The starting design is a 64-residue helical minibinder against the pentacotripeptide-repeat region of a PRORP domain-containing protein from flowering plants (Mesangiospermae).

Target: MIDGTIEPTIVTYTTLIDGLCSTGKHDEALVLWEEMEKKGCIPNRIAYMALISGLCKCNKADIGLDYFHEMEEKEMKPDVFQKMLAPERRNNKDV

Starting binder: SLSEERELEMFKSLAEAGLKRAGKRSKEEVERIIRSLYERFGSSEEAKEYYREKMREVDRRFAN

Computed backbone of the complex, before any changes:
Amino acid sequence: MIDGTIEPTIVTYTTLIDGLCSTGKHDEALVLWEEMEKKGCIPNRIAYMALISGLCKCNKADIGLDYFHEMEEKEMKPDVFQKMLAPERRNNKDV
Amino acid sequence: SLSEERELEMFKSLAEAGLKRAGKRSKEEVERIIRSLYERFGSSEEAKEYYREKMREVDRRFAN
Repeated sequence: MIDGTIEPTIVTYTTLIDGLCSTGKHDEALVLWEEMEKKGCIPNRIAYMALISGLCKCNKADIGLDYFHEMEEKEMKPDVFQKMLAPERRNNKDV
Repeated sequence: SLSEERELEMFKSLAEAGLKRAGKRSKEEVERIIRSLYERFGSSEEAKEYYREKMREVDRRFAN
């Protein structure tokens, strides 16, 4: 069924990734993840959780842990490509 | 709840992956990984008990 929207959204990718992992196709889910990023769909927390959970269910928790660390980094530095560092120093004694 | 069960499954799976590669990591790094996982997925009492046991396992693996 073709909807009137021509570009997949992050929700669409997340749903497909979850479905692929649920059927044991973690490698296809990872390919789709890469496609999502190349199309400019920035993964959000929900997308990361879906992929990580799916990788764990596919007995690929080692790969899942790598994505967990990536998600942590982005949450600490919301725009790594536009900001070198989050402000972690205040003007009064932060070590 | 189903969310707590999902989080516990993720915690267990990811923690075991972190422990599996413990020989390539410092004790402090492994502890940080498990602590971070607990902070994100440790919503239940079962997760808390698992966390305690895994931290004891880290201590045993890095003893001496």

Two binder helices lie across a helical face of the target. On helix 1, M10, S13, L14 and A17 cover a largely nonpolar stretch formed by target M49, I52, S53, C56, A61, G64 and L65, while R6 hydrogen-bonds to target S53. On helix 2, S36, L37, R40 and F41 surround target F68, and I33 meets target L65 and H69.

All structures and binding changes here come from a model that predicts and scores interfaces, not from measurement. Mutations are always in the binder. Each mutant is built on and compared with the reference, the best design so far.

## Mutant 1

R6Y, L14I and R21E together score far below the starting design. The model cannot place the mutant reliably. L14 sits among target I52, C56, G64 and L65, where a β-branched isoleucine may fit poorly, but Y6 and E21 could also contribute.

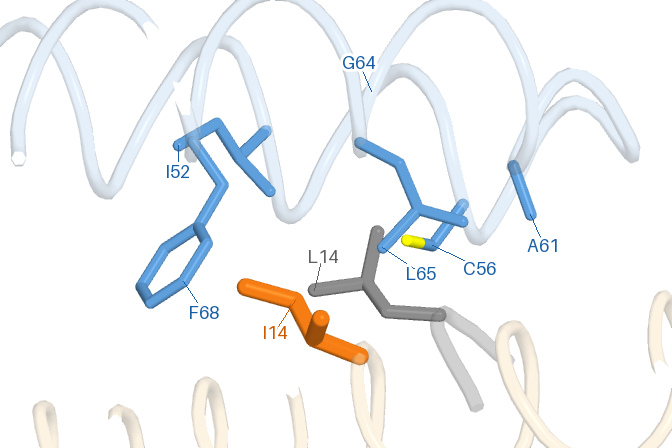
L14I beside target I52, C56, G64 and L65, with the old side chain gray, the new one orange and target residues blue. Only one of the repeated predictions is pictured each time, with dashes for its possible hydrogen bonds; some don't hold up in repeat predictions, and the text doesn't count them.

## Mutant 2

R6E with R40N is predicted to be neutral. E6 trades a hydrogen bond to target S53 for a salt bridge with target K57. N40 replaces like-charge proximity to target R45 with a hydrogen bond, but forfeits a salt bridge to target E75. Gains and losses may cancel, and the reference stands.

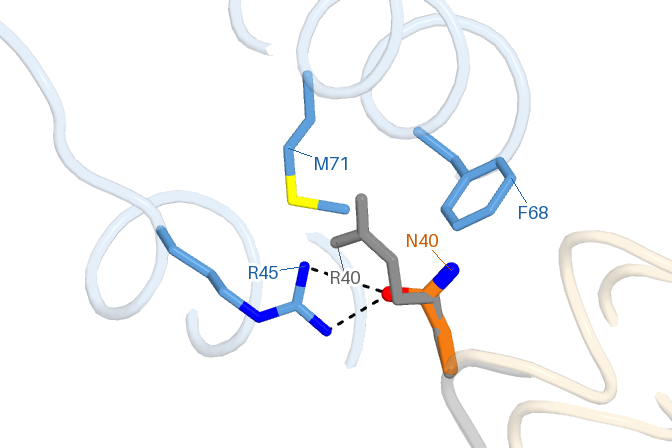
R40N with target R45, F68 and M71.

## Mutant 3

The calculation strongly disfavors S13F, L14R and R40W in combination. No dependable pose emerges. Burying a charge in the nonpolar site of L14 is a plausible cause, as is crowding by the new aromatic rings.

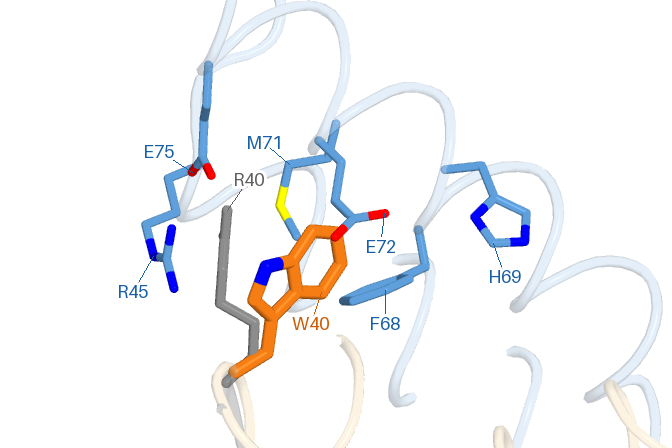
R40W, overlaid on the reference pose, with target R45, F68 and E75.

## Mutant 4

With A17S, R40P and F41Y, the modelled interaction gets much weaker. The placement is too uncertain to read contacts. Proline probably disrupts helix 2, while the other mutations add hydroxyls to nonpolar contacts with target A61, M49 and F68.

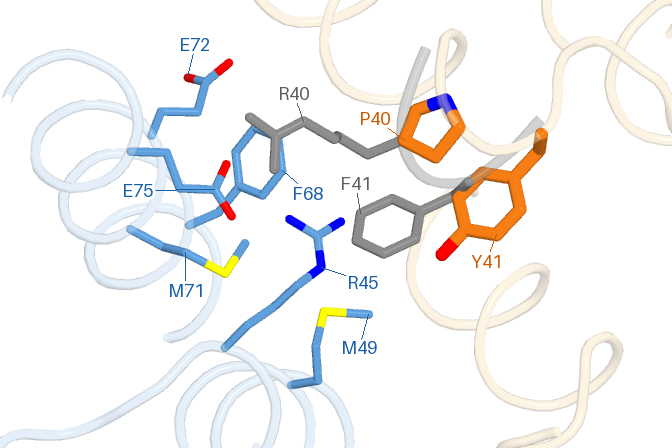
R40P and F41Y, overlaid on the reference pose, with target R45, M49 and F68.

## Mutant 5

M10D, S13T and S36N underperform in silico. D10 hydrogen-bonds to target S53 but abandons methionine's contacts with target M49 and I52. Since T13 and N36 keep their predecessors' partners, the lost nonpolar cover is the likeliest cost.

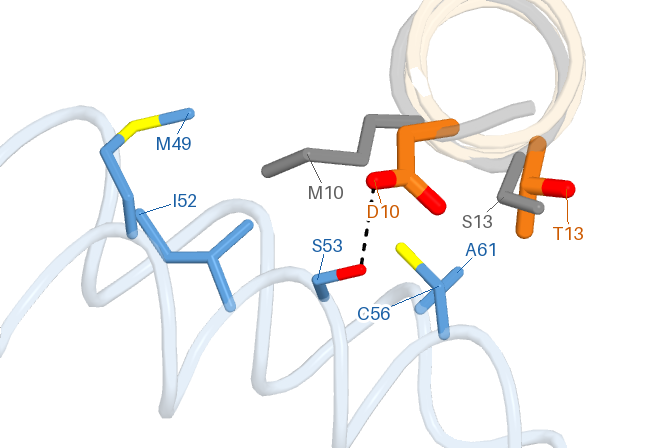
M10D and S13T with target M49, I52, S53 and C56.

## Mutant 6

A17I, R32K and R40D are predicted to be deleterious together. I17 reaches beyond target A61 to D62 and L65, and D40 swaps the salt bridge with target E75 for one with target R45. K32 loses only a marginal contact with target E72. These reasonable-looking contacts do not explain the decline.

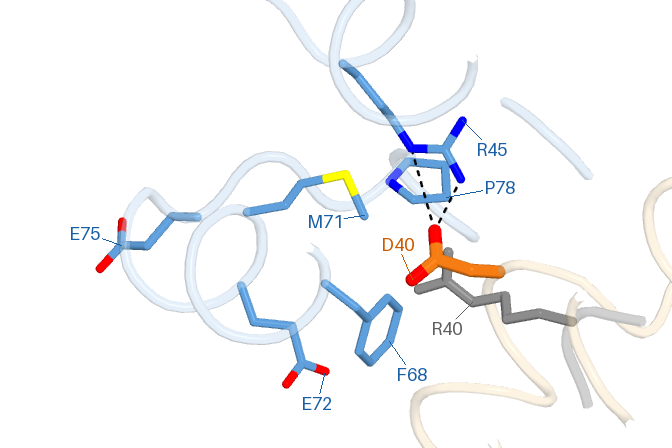
R40D with target R45, F68 and E75.

## Mutant 7

S13M, A17V and R40N outperform the reference in silico. M13 adds target A61 to its contact with C56, V17 spreads across target A61, D62 and L65, and N40 hydrogen-bonds to target R45. The pose shifts, bringing binder R6 against target K57 and binder R21 against target L65. Fuller nonpolar cover may help, though no mutation is isolated. All three carry forward into the new reference.

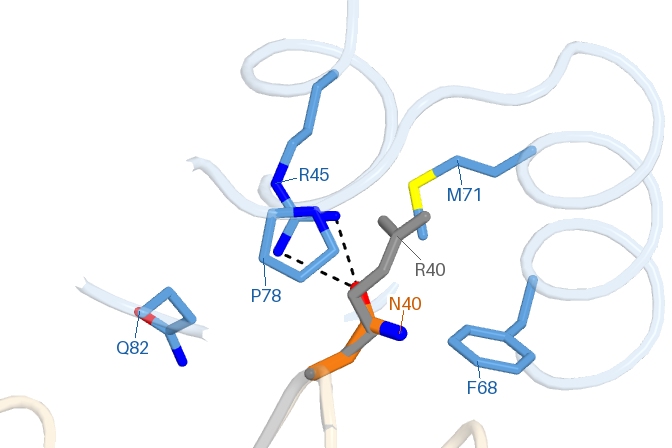
R40N with target R45, F68 and M71.

## Mutant 8

M13L with R52K leaves the modelled interaction essentially unchanged. L13 keeps target C56 but loses target A61, suggesting that methionine's extra reach matters little. Binder position 52, on helix 3, has no lasting target contact either way.

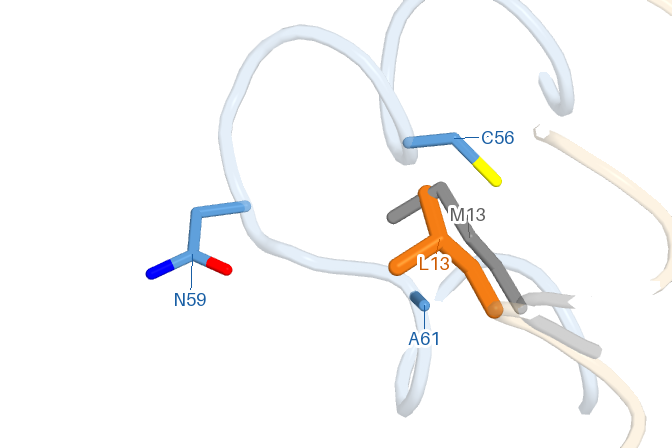
M13L with target C56, N59 and A61.

## Mutant 9

L14V and Y38G score far below the reference. The model finds no trustworthy arrangement. Valine may underfill the central site of L14. Binder Y38 makes no stable target contact, but glycine there could destabilize helix 2.

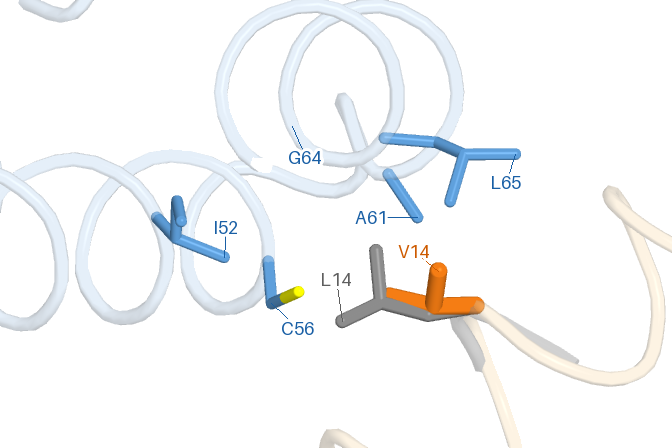
L14V, overlaid on the reference pose, with target I52, C56, A61, G64 and L65.

## Mutant 10

The calculation is indifferent to M13A, R21E and R32S together. A13 retains only target C56. E21 gives up arginine's backbone hydrogen bond to target D62, contact with target L65 and salt bridge to target D66, while S32 loses a salt bridge to target E72. These contacts may be dispensable, or offset as the pose shifts and binder M10 regains target M49.

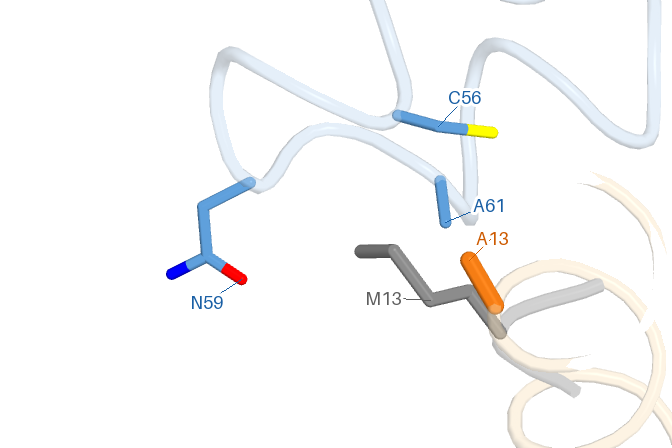
M13A with target C56, N59 and A61.

## Mutant 11

R21N and Y51F weaken the modelled interaction. N21 lets go of target D62, L65 and D66, but so did E21 without a net penalty. Binder position 51 stays off the interface, so the contacts leave the cause unclear.

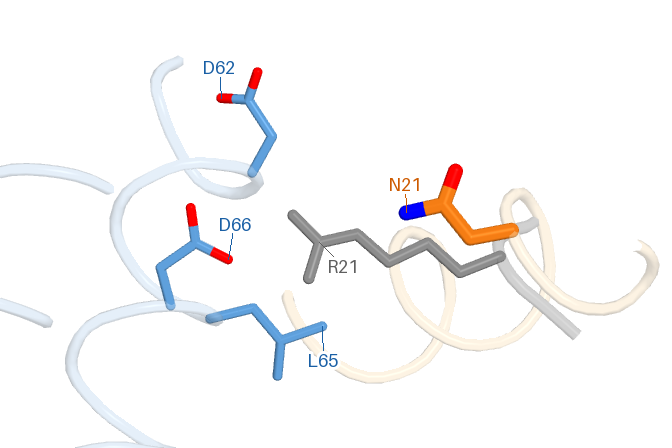
R21N with target D62, L65 and D66.

## Mutant 12

R21K with L37M is disfavored by the calculation. K21 keeps the charge but only grazes target D62. M37 still meets target F68, perhaps fitting its ring less well than leucine does. Neither mutation can be singled out.

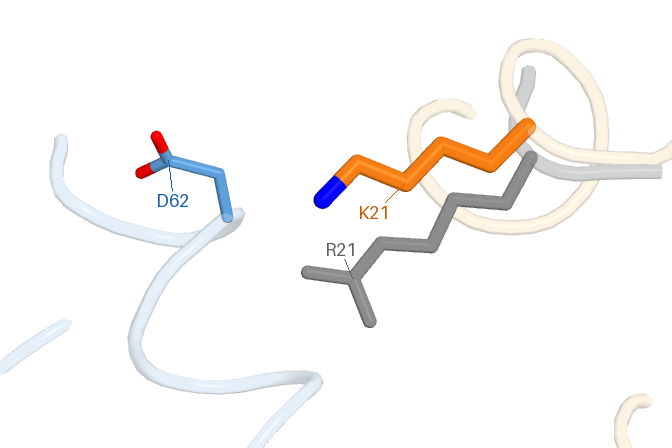
R21K with target D62.

## Mutant 13

R32M and N40I are predicted to be strongly deleterious. The resulting pose is unreliable. Nonpolar side chains cannot preserve the salt bridge to target E72 or the hydrogen bond to target R45. Losing R32 was tolerated in mutant 10, which points tentatively to I40.

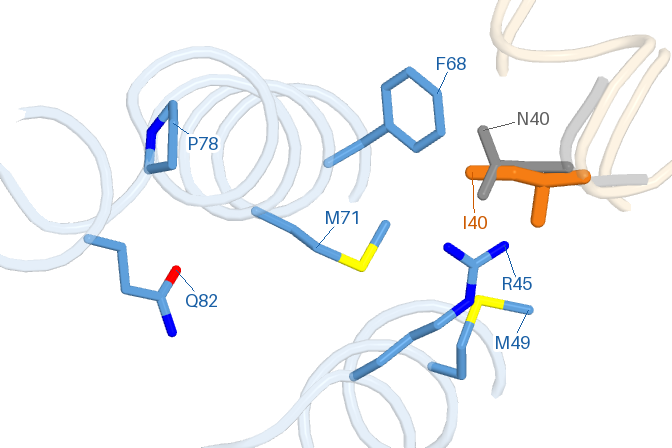
N40I with target R45, M49 and F68.

## Mutant 14

S36L, R52K and R56I score below the reference. L36 lies against target F68 and E72 but cannot make serine's hydrogen bond to E72. As the helix 3 mutations stay off the interface, the result may reflect that carboxylate's need for a polar partner.

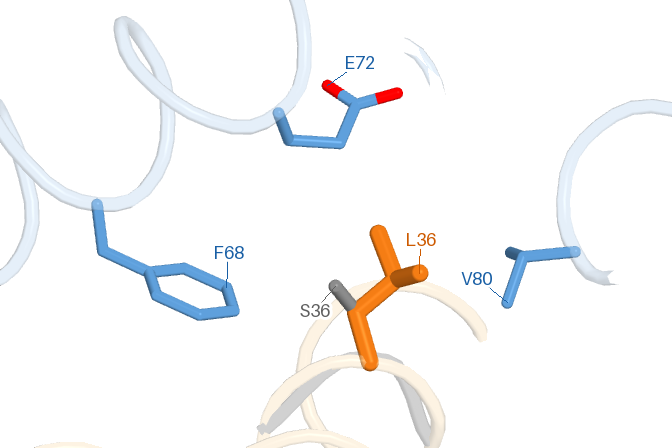
S36L with target F68, E72 and V80.

## Mutant 15

I33H, N40V and F41T underperform by a wide margin in silico. In a shifted pose, H33 gains target L65, F68 and a hydrogen bond to H69. However, V40 loses the bond to target R45, and T41 leaves target M49 and F68 altogether. Removing the aromatic ring plausibly outweighs the gains.

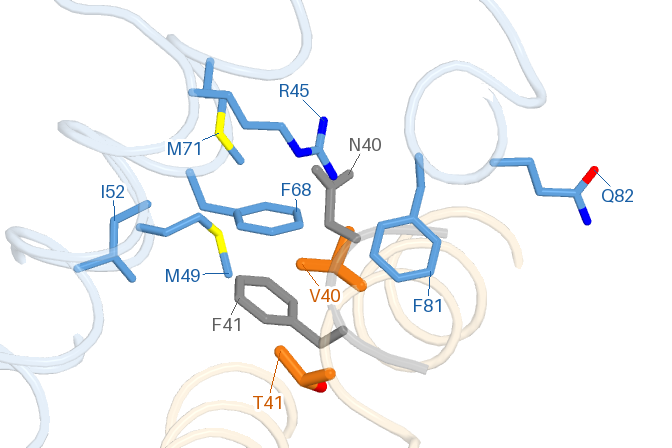
N40V and F41T with target R45, M49 and F68.

## Mutant 16

With G18V and S36R, the modelled interaction gets stronger. V18 rests on target L65, which glycine only brushed. R36 lies along target F68 and turns the hydrogen bond with target E72 into a salt bridge. Either or both could drive the gain, despite binder R6 losing its packing against target K57. Both mutations enter the new reference.

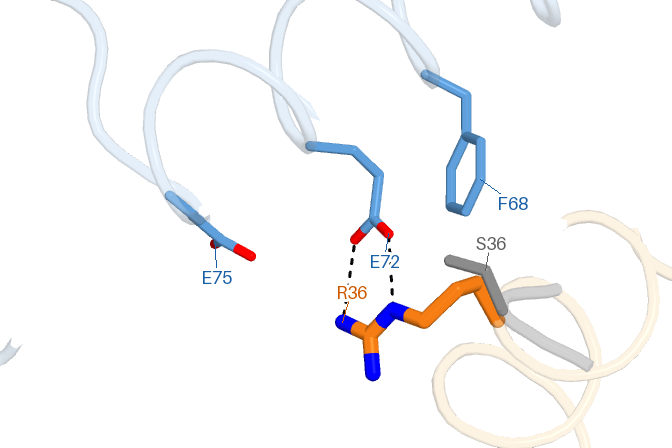
S36R with target F68, E72 and E75.

## Mutant 17

R25Y and R36E are heavily disfavored by the calculation. Y25, in a binder loop, adds a hydrogen bond to target H69. E36 still touches target F68 and E72, but now sets one carboxylate beside another. Replacing attraction with repulsion is the likely cause.

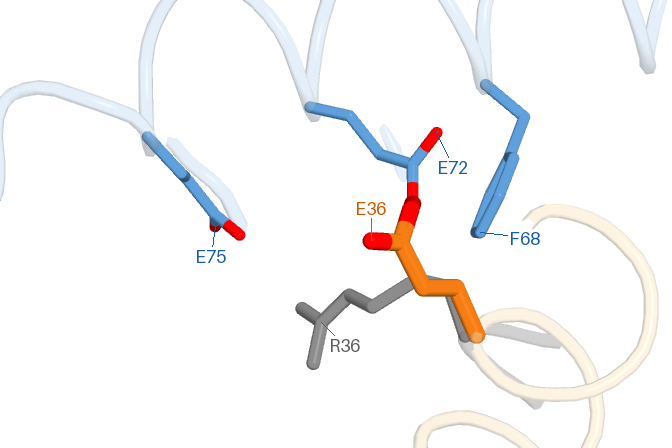
R36E with target F68, E72 and E75.

## Mutant 18

R6E, F11L and Y50F score about level with the reference. E6 converts like-charge proximity to target K57 into a salt bridge but drops the bond to target S53. L11 and F50 remain off the interface. Binder L2 reaches target S53 and binder R36 pairs with target E75, without net benefit.

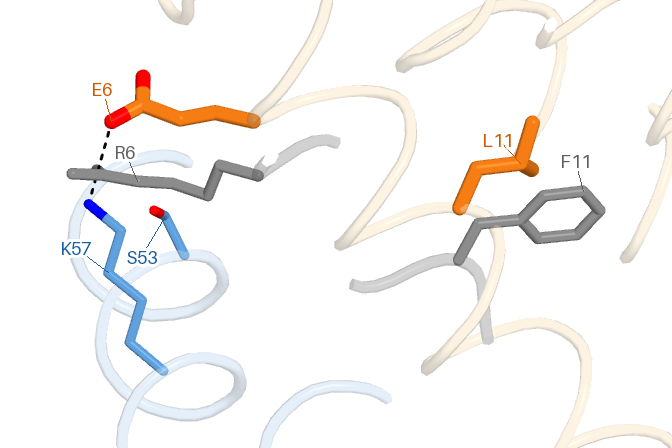
R6E and F11L with target S53 and K57.

## Mutant 19

R6E with R21E makes no appreciable predicted difference. E6 again pairs with target K57, while E21 loses target D62 and D66 and just skims L65. Together with mutants 2 and 10, this suggests that both peripheral positions tolerate charge reversal. The reference stays.

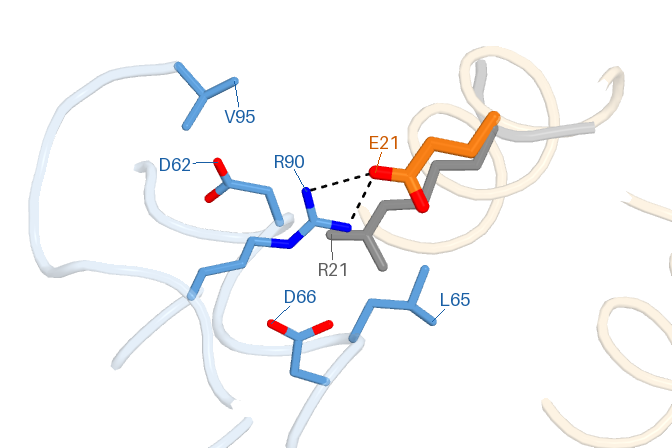
R21E with target D62, L65 and D66.

## Final design

The best design is mutant 16, carrying S13M, A17V, G18V, S36R and R40N. It scores far above the start and has a confidently predicted interface.

Final binder: SLSEERELEMFKMLAEVVLKRAGKRSKEEVERIIRRLYENFGSSEEAKEYYREKMREVDRRFAN

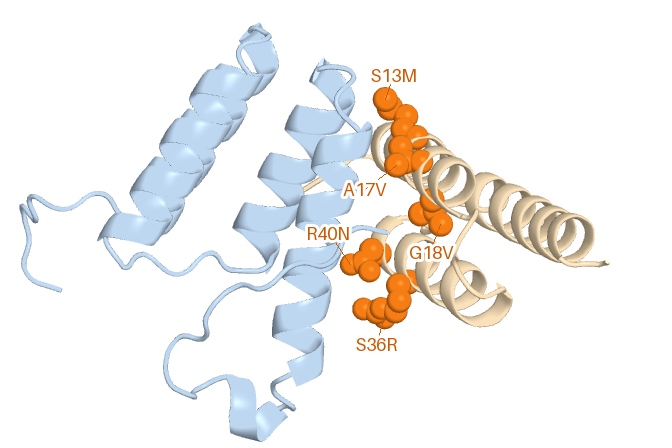
The final complex, with the target pale blue, the binder pale orange and side chains that differ from the start as orange spheres.

## What the predictions favor

Because mutations came in groups, these preferences are inferences. On binder helix 1, the predictions favor nonpolar cover of target I52, C56, A61 and L65, with M10, a central L14 and valines at 17 and 18. Position 13 accepts methionine, leucine or alanine.

On binder helix 2, they favor L37 and an aromatic F41 against target F68, with I33 beside target H69. Polar groups suit the edges of this patch: arginine at 36 for target E72, and asparagine at 40 for target R45. Extra salt bridges from positions 6, 21 and 32 appear optional.

The predictions argue against replacing L14, shrinking F41, putting an acid at 10 or 36, placing a nonpolar residue at 40, or introducing proline or glycine into helix 2.